The site on this HIT family protein from Pseudomonadota posed a problem of mixed chemistry. It consisted mostly of loops, where a proline- and alanine-rich stretch offered a little nonpolar surface among arginines and acidic residues. A binder had to cover that surface while accommodating the charges around it.

Target sequence: MAGAARDCIFCAAEGRIWLANELAFATRDARPVSRGHTLVVPRRHCEDFFALRADEVAACWELIVRVRAQLAAEPAPPDGFNVGVNAGEAAGQSVPHVHVHVIPRYRGDVASPRGGVRNVVPHAHTERAAPDG

Starting design, a 92-residue minibinder: GKSKDGKTYIVEVPIWNEFGNVTKVYTLTVSKKDYEKIKKAAEKLRAQGKPYIRRNPKTGNLVPYLDDLEEIKKNPELAKLAKMLEKIKKKQ

Co-folded model of the target and the binder:
């Protein structure tokens, strides 16, 4: 079946589903990088984020918003979030089923959070990265 | 217990289920002395990139997490807190 794969951990979706809608579900990351690190996953087996249908993108976005809202209601809520997708092997995609990372951030969790997602490609030696260069 | 000035020093301990939902929040009343030790240790840990003990912005109370119990136990200043957290964890 083109929409499911036997060995896909997300197609077998028997794990711990936290939140769901018609086309997507949210589950906590098994190897979280922060408290509340969540994956938002379209139900259809699709390897390429950019091949999602518009309704699937909207369903994922709806869950991302709900995940943020639920975490924001906790006693010690996140101070911020990084939201991102590893699309393709060169970007670090290791599971061939689209999953969007929702990564809560807490003040003090790293020494220098400036730049955010830009830090996935470190540019330590560019003139624009140097403060007084 | 209450301090001489009538203030209570509260630590909130959220509990969540396997699906990620907070199902209960335990409250621990601690002495002023113990509260200040926890607060100081929390600041030191946060400066090291280890924000294991946070603050509820609505109540101002300190919020340690049971997920971080093993890391909290590595800090001798937090031994009393770690014991209280262990008791709560056993009730789960």

All structures and binding changes described here were predicted by computation, not observed in experiments. Each step was compared with the parent sequence, the best design up to that point. Target residues are labeled as such, and all others belong to the binder.

At the start, P14, R54, N56, P57, V63 and Y65 lay against the target's P75–A76–P77 stretch. D67 and D68 formed salt bridges with target R35. The loop from E18 to N21 met target R16, W18 and R28, while R46 and P51 reached the target's R107–D109 segment.

## Step 1: F19→K and N56→D

The loop mutation F19→K, combined with N56→D in strand 3, was predicted to weaken binding greatly. F19 had rested against target R16, and N56 against target P75, but the variant could not be placed reliably on the target. A lysine beside an arginine may have been repelled, and a carboxylate against proline may have lost water without compensation. Neither effect was isolated, and the parent sequence was kept.

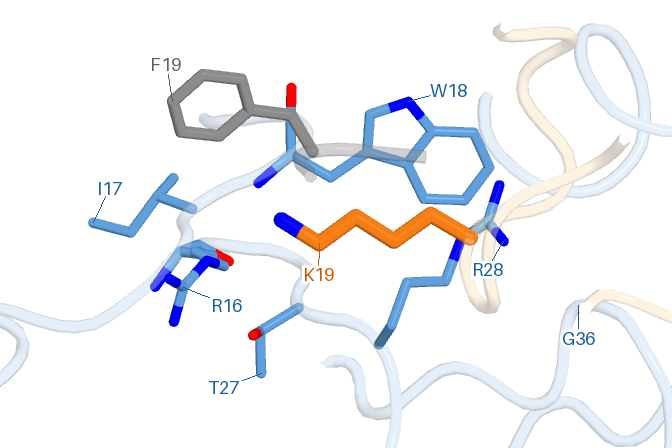
F19→K overlaid on the earlier pose near target R16, W18 and R28, with the old side chain gray, the new one orange and target residues blue. Here and below, any dashes link polar atoms that lie close in one sampled model; the description keeps to bonds found in a majority of the models.

## Step 2: R46→Y

In helix 1, R46→Y was computed to be strongly unfavorable. The arginine had lain along target R107 and G108, whereas the tyrosine variant had no dependable binding geometry and was dropped. A rigid ring may have fitted poorly where a flexible chain could bend aside.

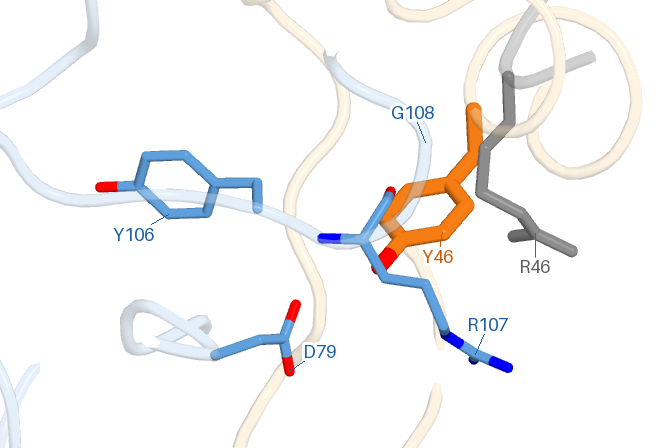
R46→Y overlaid on the earlier pose, beside target Y106, R107 and G108.

## Step 3: N56→Q

Predicted affinity fell sharply with N56→Q. The asparagine had sat against target P75, and with glutamine no well-defined complex emerged. Because the mutation preserved the amide and added only a methylene, the position appeared sensitive to side-chain length. N56 stayed.

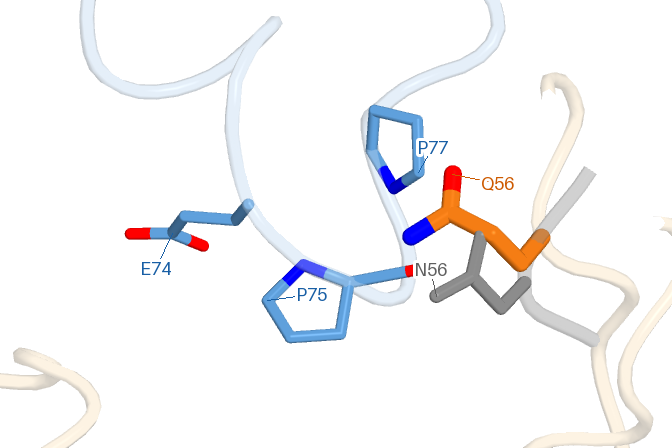
N56→Q with target E74, P75 and P77.

## Step 4: R46→S

With R46→S, predicted affinity was essentially unchanged. Serine gave up the contact with target R107 and only grazed target G108. Elsewhere, W16 met target E74, and R54 hydrogen-bonded to the backbone of target P77. The mutation was not adopted, but it suggested that tyrosine's bulk, more than the loss of arginine, had been the trouble in step 2.

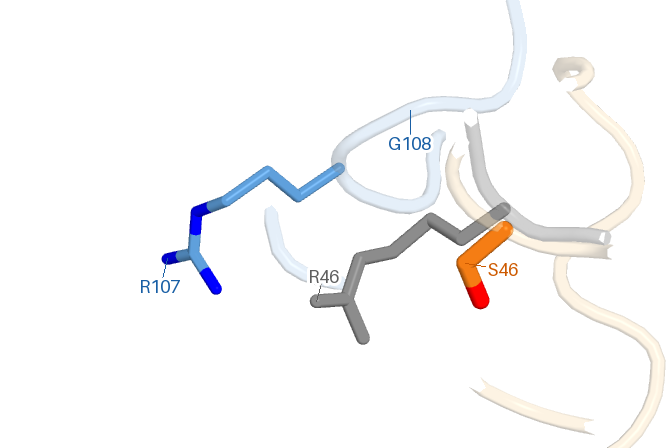
R46→S beside target R107 and G108.

## Step 5: R54→K

The strand 3 mutation R54→K was computed to be neutral. Lysine leaned on target A76 and Y106 just as arginine had, so either long, positive side chain seemed adequate here. The parent sequence retained R54.

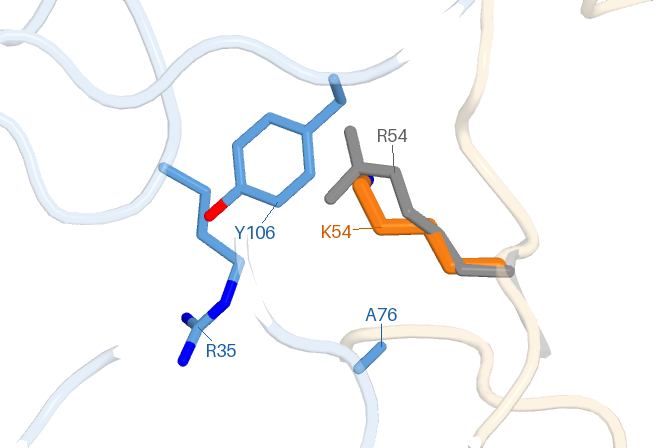
R54→K with target R35, A76 and Y106.

## Step 6: Y65→Q

The loop mutation Y65→Q left predicted binding about where it was. Tyrosine had pressed against target R35 and A76 and hydrogen-bonded to the latter's backbone, while glutamine scarcely reached either. The ring's contacts apparently contributed little net benefit in this design. The mutation was not carried forward.

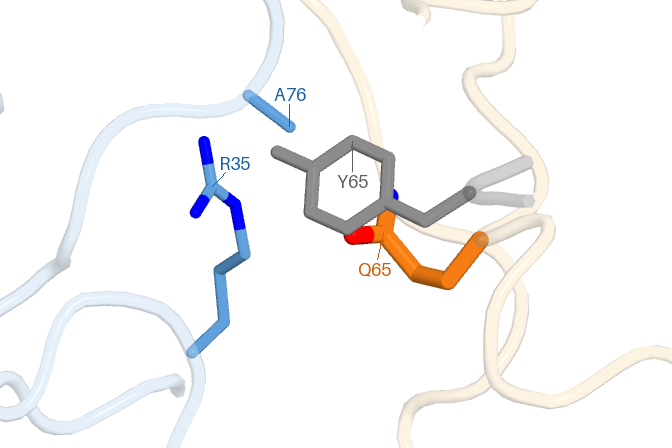
Y65→Q beside target R35 and A76.

## Step 7: R55→E

The modelled interface improved with R55→E, a charge reversal in strand 3. Both side chains only brushed target P75 and A76. Elsewhere, N21 settled against target W18 and hydrogen-bonded to target R28, and V25 reached target P75. P14, R46 and P51 lost contact with target P75, R107 and G108, respectively. A less positive binder may have better suited this arginine-rich site. E55 entered the parent sequence.

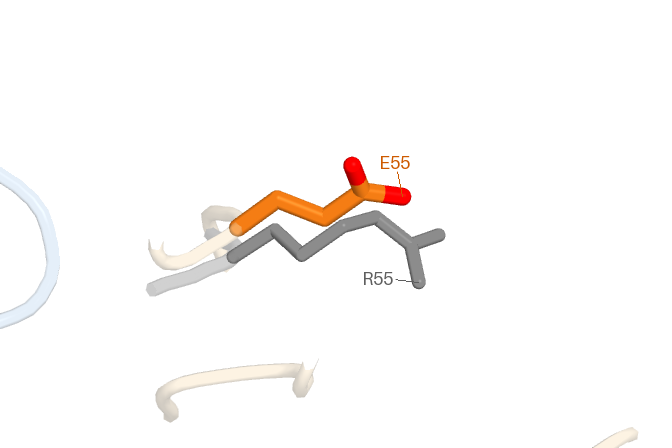
R55→E, with no target residue near enough to be drawn.

## Step 8: V63→I and Y65→E

Together, V63→I in strand 4 and Y65→E were computed to be highly unfavorable. V63 had covered target P75 and A76, while Y65 had touched target R35 and A76 and hydrogen-bonded to target E74. No reliable arrangement was found for the variant, which was discarded. Isoleucine could have crowded the target loop, or glutamate could have repelled target E74, but the pair left the cause open.

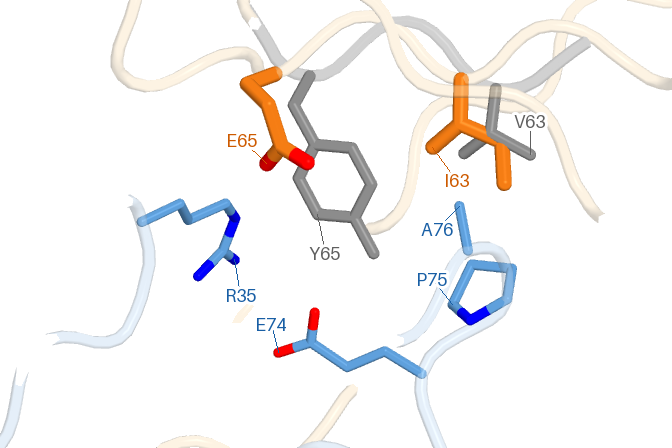
Y65→E and V63→I overlaid on the earlier pose, with target R35, E74, P75 and A76.

## Step 9: Y52→L

Predicted affinity rose with the loop mutation Y52→L, which was retained. Neither residue made lasting contact with the target. P14 and R46 regained target P75 and R107, respectively, and W16 met target R35. Meanwhile, G20 lost a backbone hydrogen bond to target R35, and N21 lost the contacts it had gained in step 7. This mixed exchange did not clearly explain the benefit, which was presumably indirect.

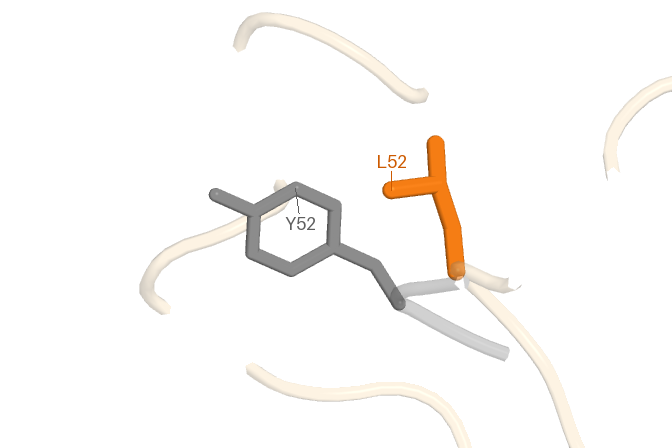
Y52→L, with no target residue within drawing range.

## Step 10: L85→M

L85→M, in helix 3, was predicted to strengthen binding and joined the parent sequence. This position also had no persistent target contact before or after. Y65 gained a hydrogen bond to target E74, although R46 and R54 came near the like charges of target R107 and R35, and R54 lost its bond to the backbone of target P77. Flexible methionine may have adjusted the binder's own packing, but the contacts gave no clear cause.

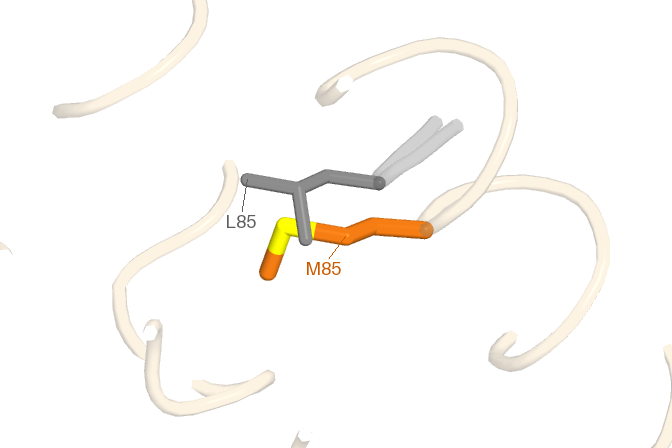
L85→M, with no target residue close enough to appear.

## Step 11: D68→N

The modelled interface deteriorated severely with the loop mutation D68→N. Aspartate had formed a salt bridge with target R35, whereas asparagine held no stable target contact. R54 moved away from target R35 to pair with target D79 and the backbone of target P77, while W16 lost target R28 and P51 lost target Y106. Since asparagine is nearly the same size as aspartate, the missing charge was the likely cause. D68 was kept.

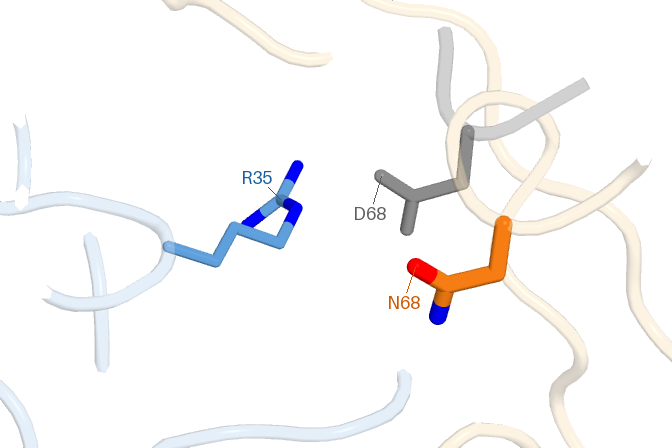
D68→N beside target R35.

## Step 12: E55→D

E55→D made no appreciable difference to predicted affinity. The shorter acid still only skimmed target P75 and A76, and the charges of R46 and target R107 were no longer close. This fitted the idea that charge mattered more than reach at position 55. The parent sequence kept glutamate.

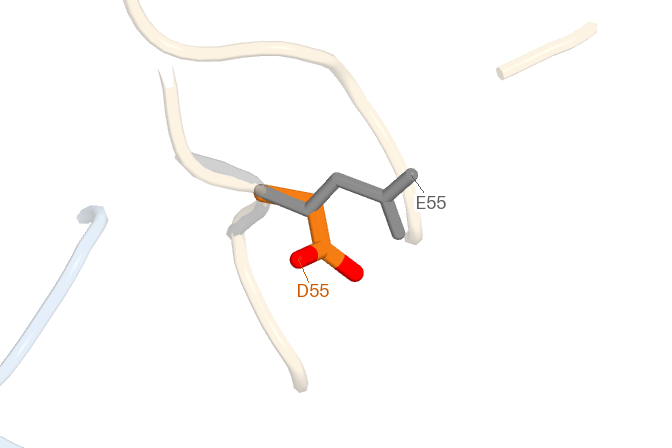
E55→D, with no target residue near enough to show.

## Step 13: S3→A and K37→R

The combination of S3→A in a loop and K37→R in helix 1 was computed to be neutral. Neither position engaged the target consistently in either form. E18 gained contact with target R16, and V22 with target P75, without evident benefit, and both mutations were left behind.

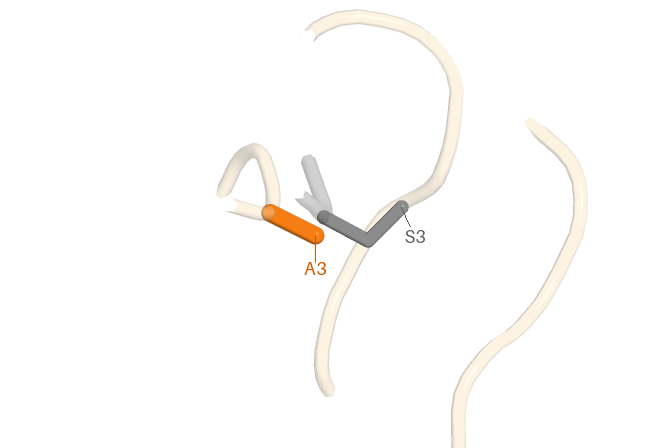
S3→A, with no target residue in drawing range.

## Step 14: W16→T and N17→D

W16→T in strand 1, with N17→D in the adjoining loop, was computed to be favorable, and both were carried forward. Tryptophan had spread across target R28, R35, G36 and E74, whereas threonine only grazed target R35. Position 17 made no sustained contact as either residue. F19, however, gained a backbone hydrogen bond to target R28, and V22 reached target P75. Removing the large ring may have let the loop settle, or the added negative charge may have suited the target's arginines. Neither mutation could be credited alone.

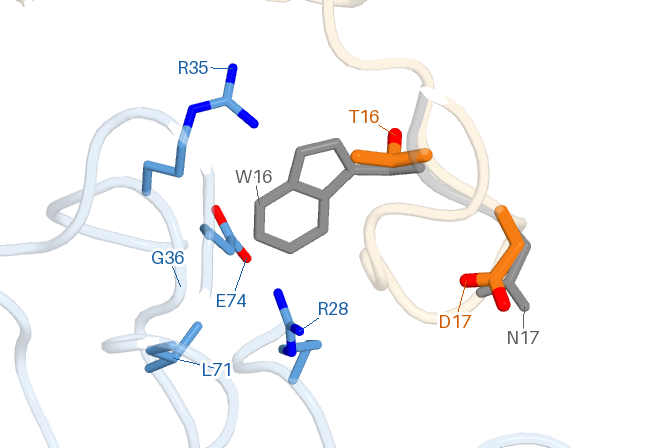
W16→T and N17→D with target R28, R35, G36 and E74.

## Step 15: E55→F and D68→Y

Predicted affinity fell steeply when E55→F was paired with D68→Y. Position 55 remained at the fringe of target P75 and A76, but tyrosine replaced the salt bridge to target R35 with a glancing contact. As in step 11, R54 turned toward target P77 and D79, and P51 lost target Y106. G20 gained a backbone hydrogen bond to target R35. The resemblance to step 11 implicated the loss of D68, although removing the acid at 55 may also have contributed. Neither mutation was kept.

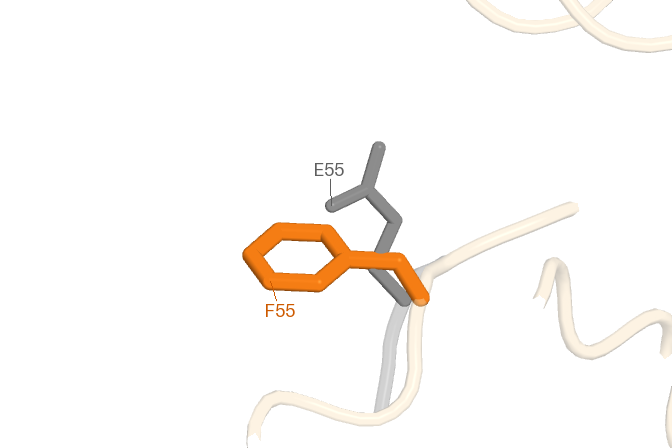
E55→F, with no target residue close enough to be drawn.

## Step 16: Y65→R

Y65→R was predicted to weaken binding substantially and was rejected. Arginine exchanged tyrosine's hydrogen bond to target E74 for a salt bridge, but it also laid a positive charge against target R35. D68 lost its bridge to that residue, R54 again shifted toward target P77 and D79, and P51 left target Y106. The new ion pairs apparently could not repay the disruption around target R35.

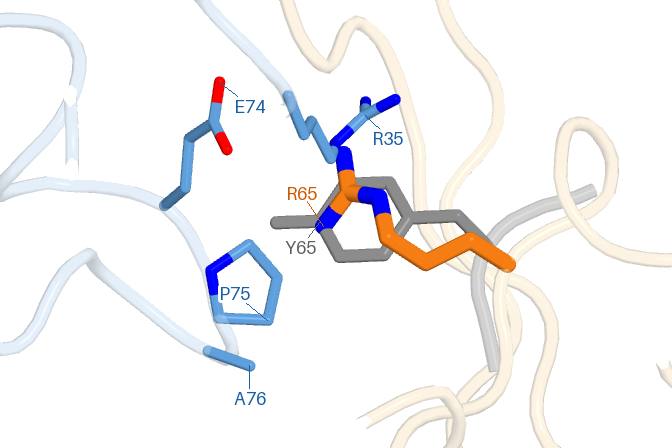
Y65→R among target R35, E74, P75 and A76.

## Step 17: R54→N and Y65→M

With R54→N and Y65→M, the modelled interface deteriorated. The short asparagine hardly reached target A76 and Y106 and lost arginine's hydrogen bond to the backbone of target A76. Methionine still lay against target R35 but lacked the hydrogen bond to target E74. The earlier tolerance of K54 and Q65 hinted that shortening residue 54 was the greater cost, though the effects were not separated. The parent sequence stood.

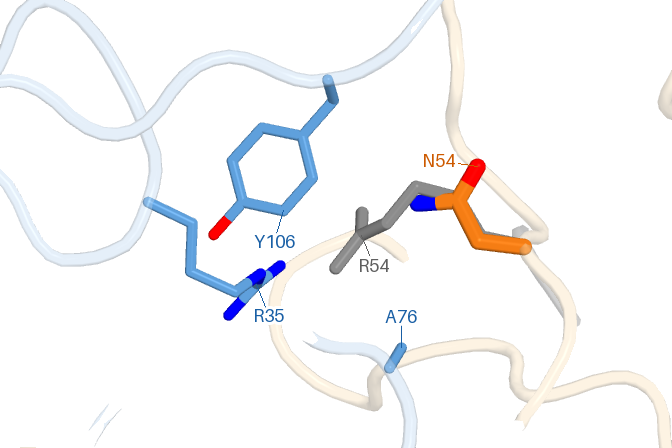
R54→N with target R35, A76 and Y106.

## Step 18: N21→E and P57→G

The loop mutations N21→E and P57→G were together computed to be very unfavorable and were not adopted. N21 had rested on target W18 and hydrogen-bonded to it, whereas glutamate made only marginal contact with target W18 and R28. Glycine gave up proline's contact with target P77 and merely brushed target P75. The F19 and V22 contacts gained in step 14 also vanished. The lost amide, a floppier backbone at 57, or both could have been responsible.

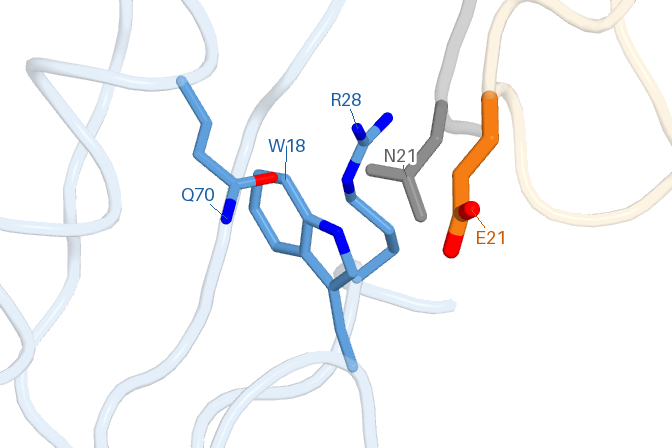
N21→E beside target W18, R28 and Q70.

## The resulting design

The best design was that of step 14, carrying W16→T, N17→D, Y52→L, R55→E and L85→M. Its predicted binding was far better than that of the starting design, and its interface was modelled with confidence.

Final sequence: GKSKDGKTYIVEVPITDEFGNVTKVYTLTVSKKDYEKIKKAAEKLRAQGKPLIRENPKTGNLVPYLDDLEEIKKNPELAKLAKMMEKIKKKQ

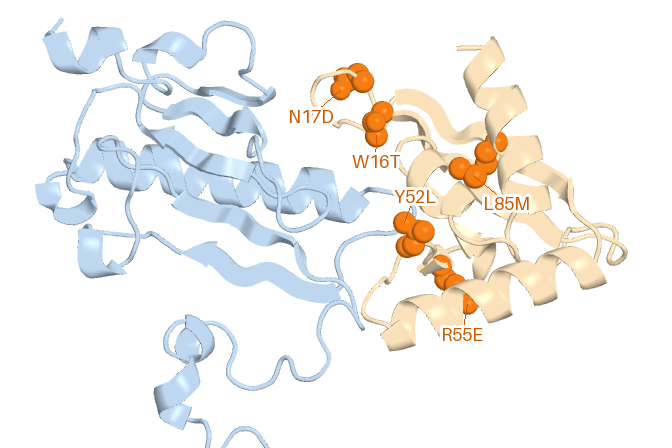
The whole final complex, with the target pale blue, the binder pale orange and side chains that differ from the start as orange spheres.

## What the target asked of a binder

None of the retained side chains made firm contact with the target. The predictions favored preserving the central contacts while adjusting their surroundings, for example with an acid at 55, leucine at 52 and methionine at 85.

The clearest preference was for negative charge at target R35, supplied by D67 and D68. Every modelled complex that lost the D68 bridge fared far worse, while D67 was never varied. Nearby, position 65 accepted neutral tyrosine or glutamine, but arginine was strongly disfavored.

Along the target's E74–P77 loop, the favored design used compact side chains: P14, V22, N56, P57 and V63. Of these, only N56 was mutated alone, and it did not tolerate lengthening to glutamine. A long arginine or lysine at 54 spanned target A76 and Y106, with P51 against target Y106, G108 and D109. The aromatic F19 and the amide of N21 covered the target's R16–W18 segment, although each was replaced only alongside another mutation.

The predictions argued against an aromatic ring at 46, extra length at 56, a positive charge at 65 and removal of the carboxylate at 68.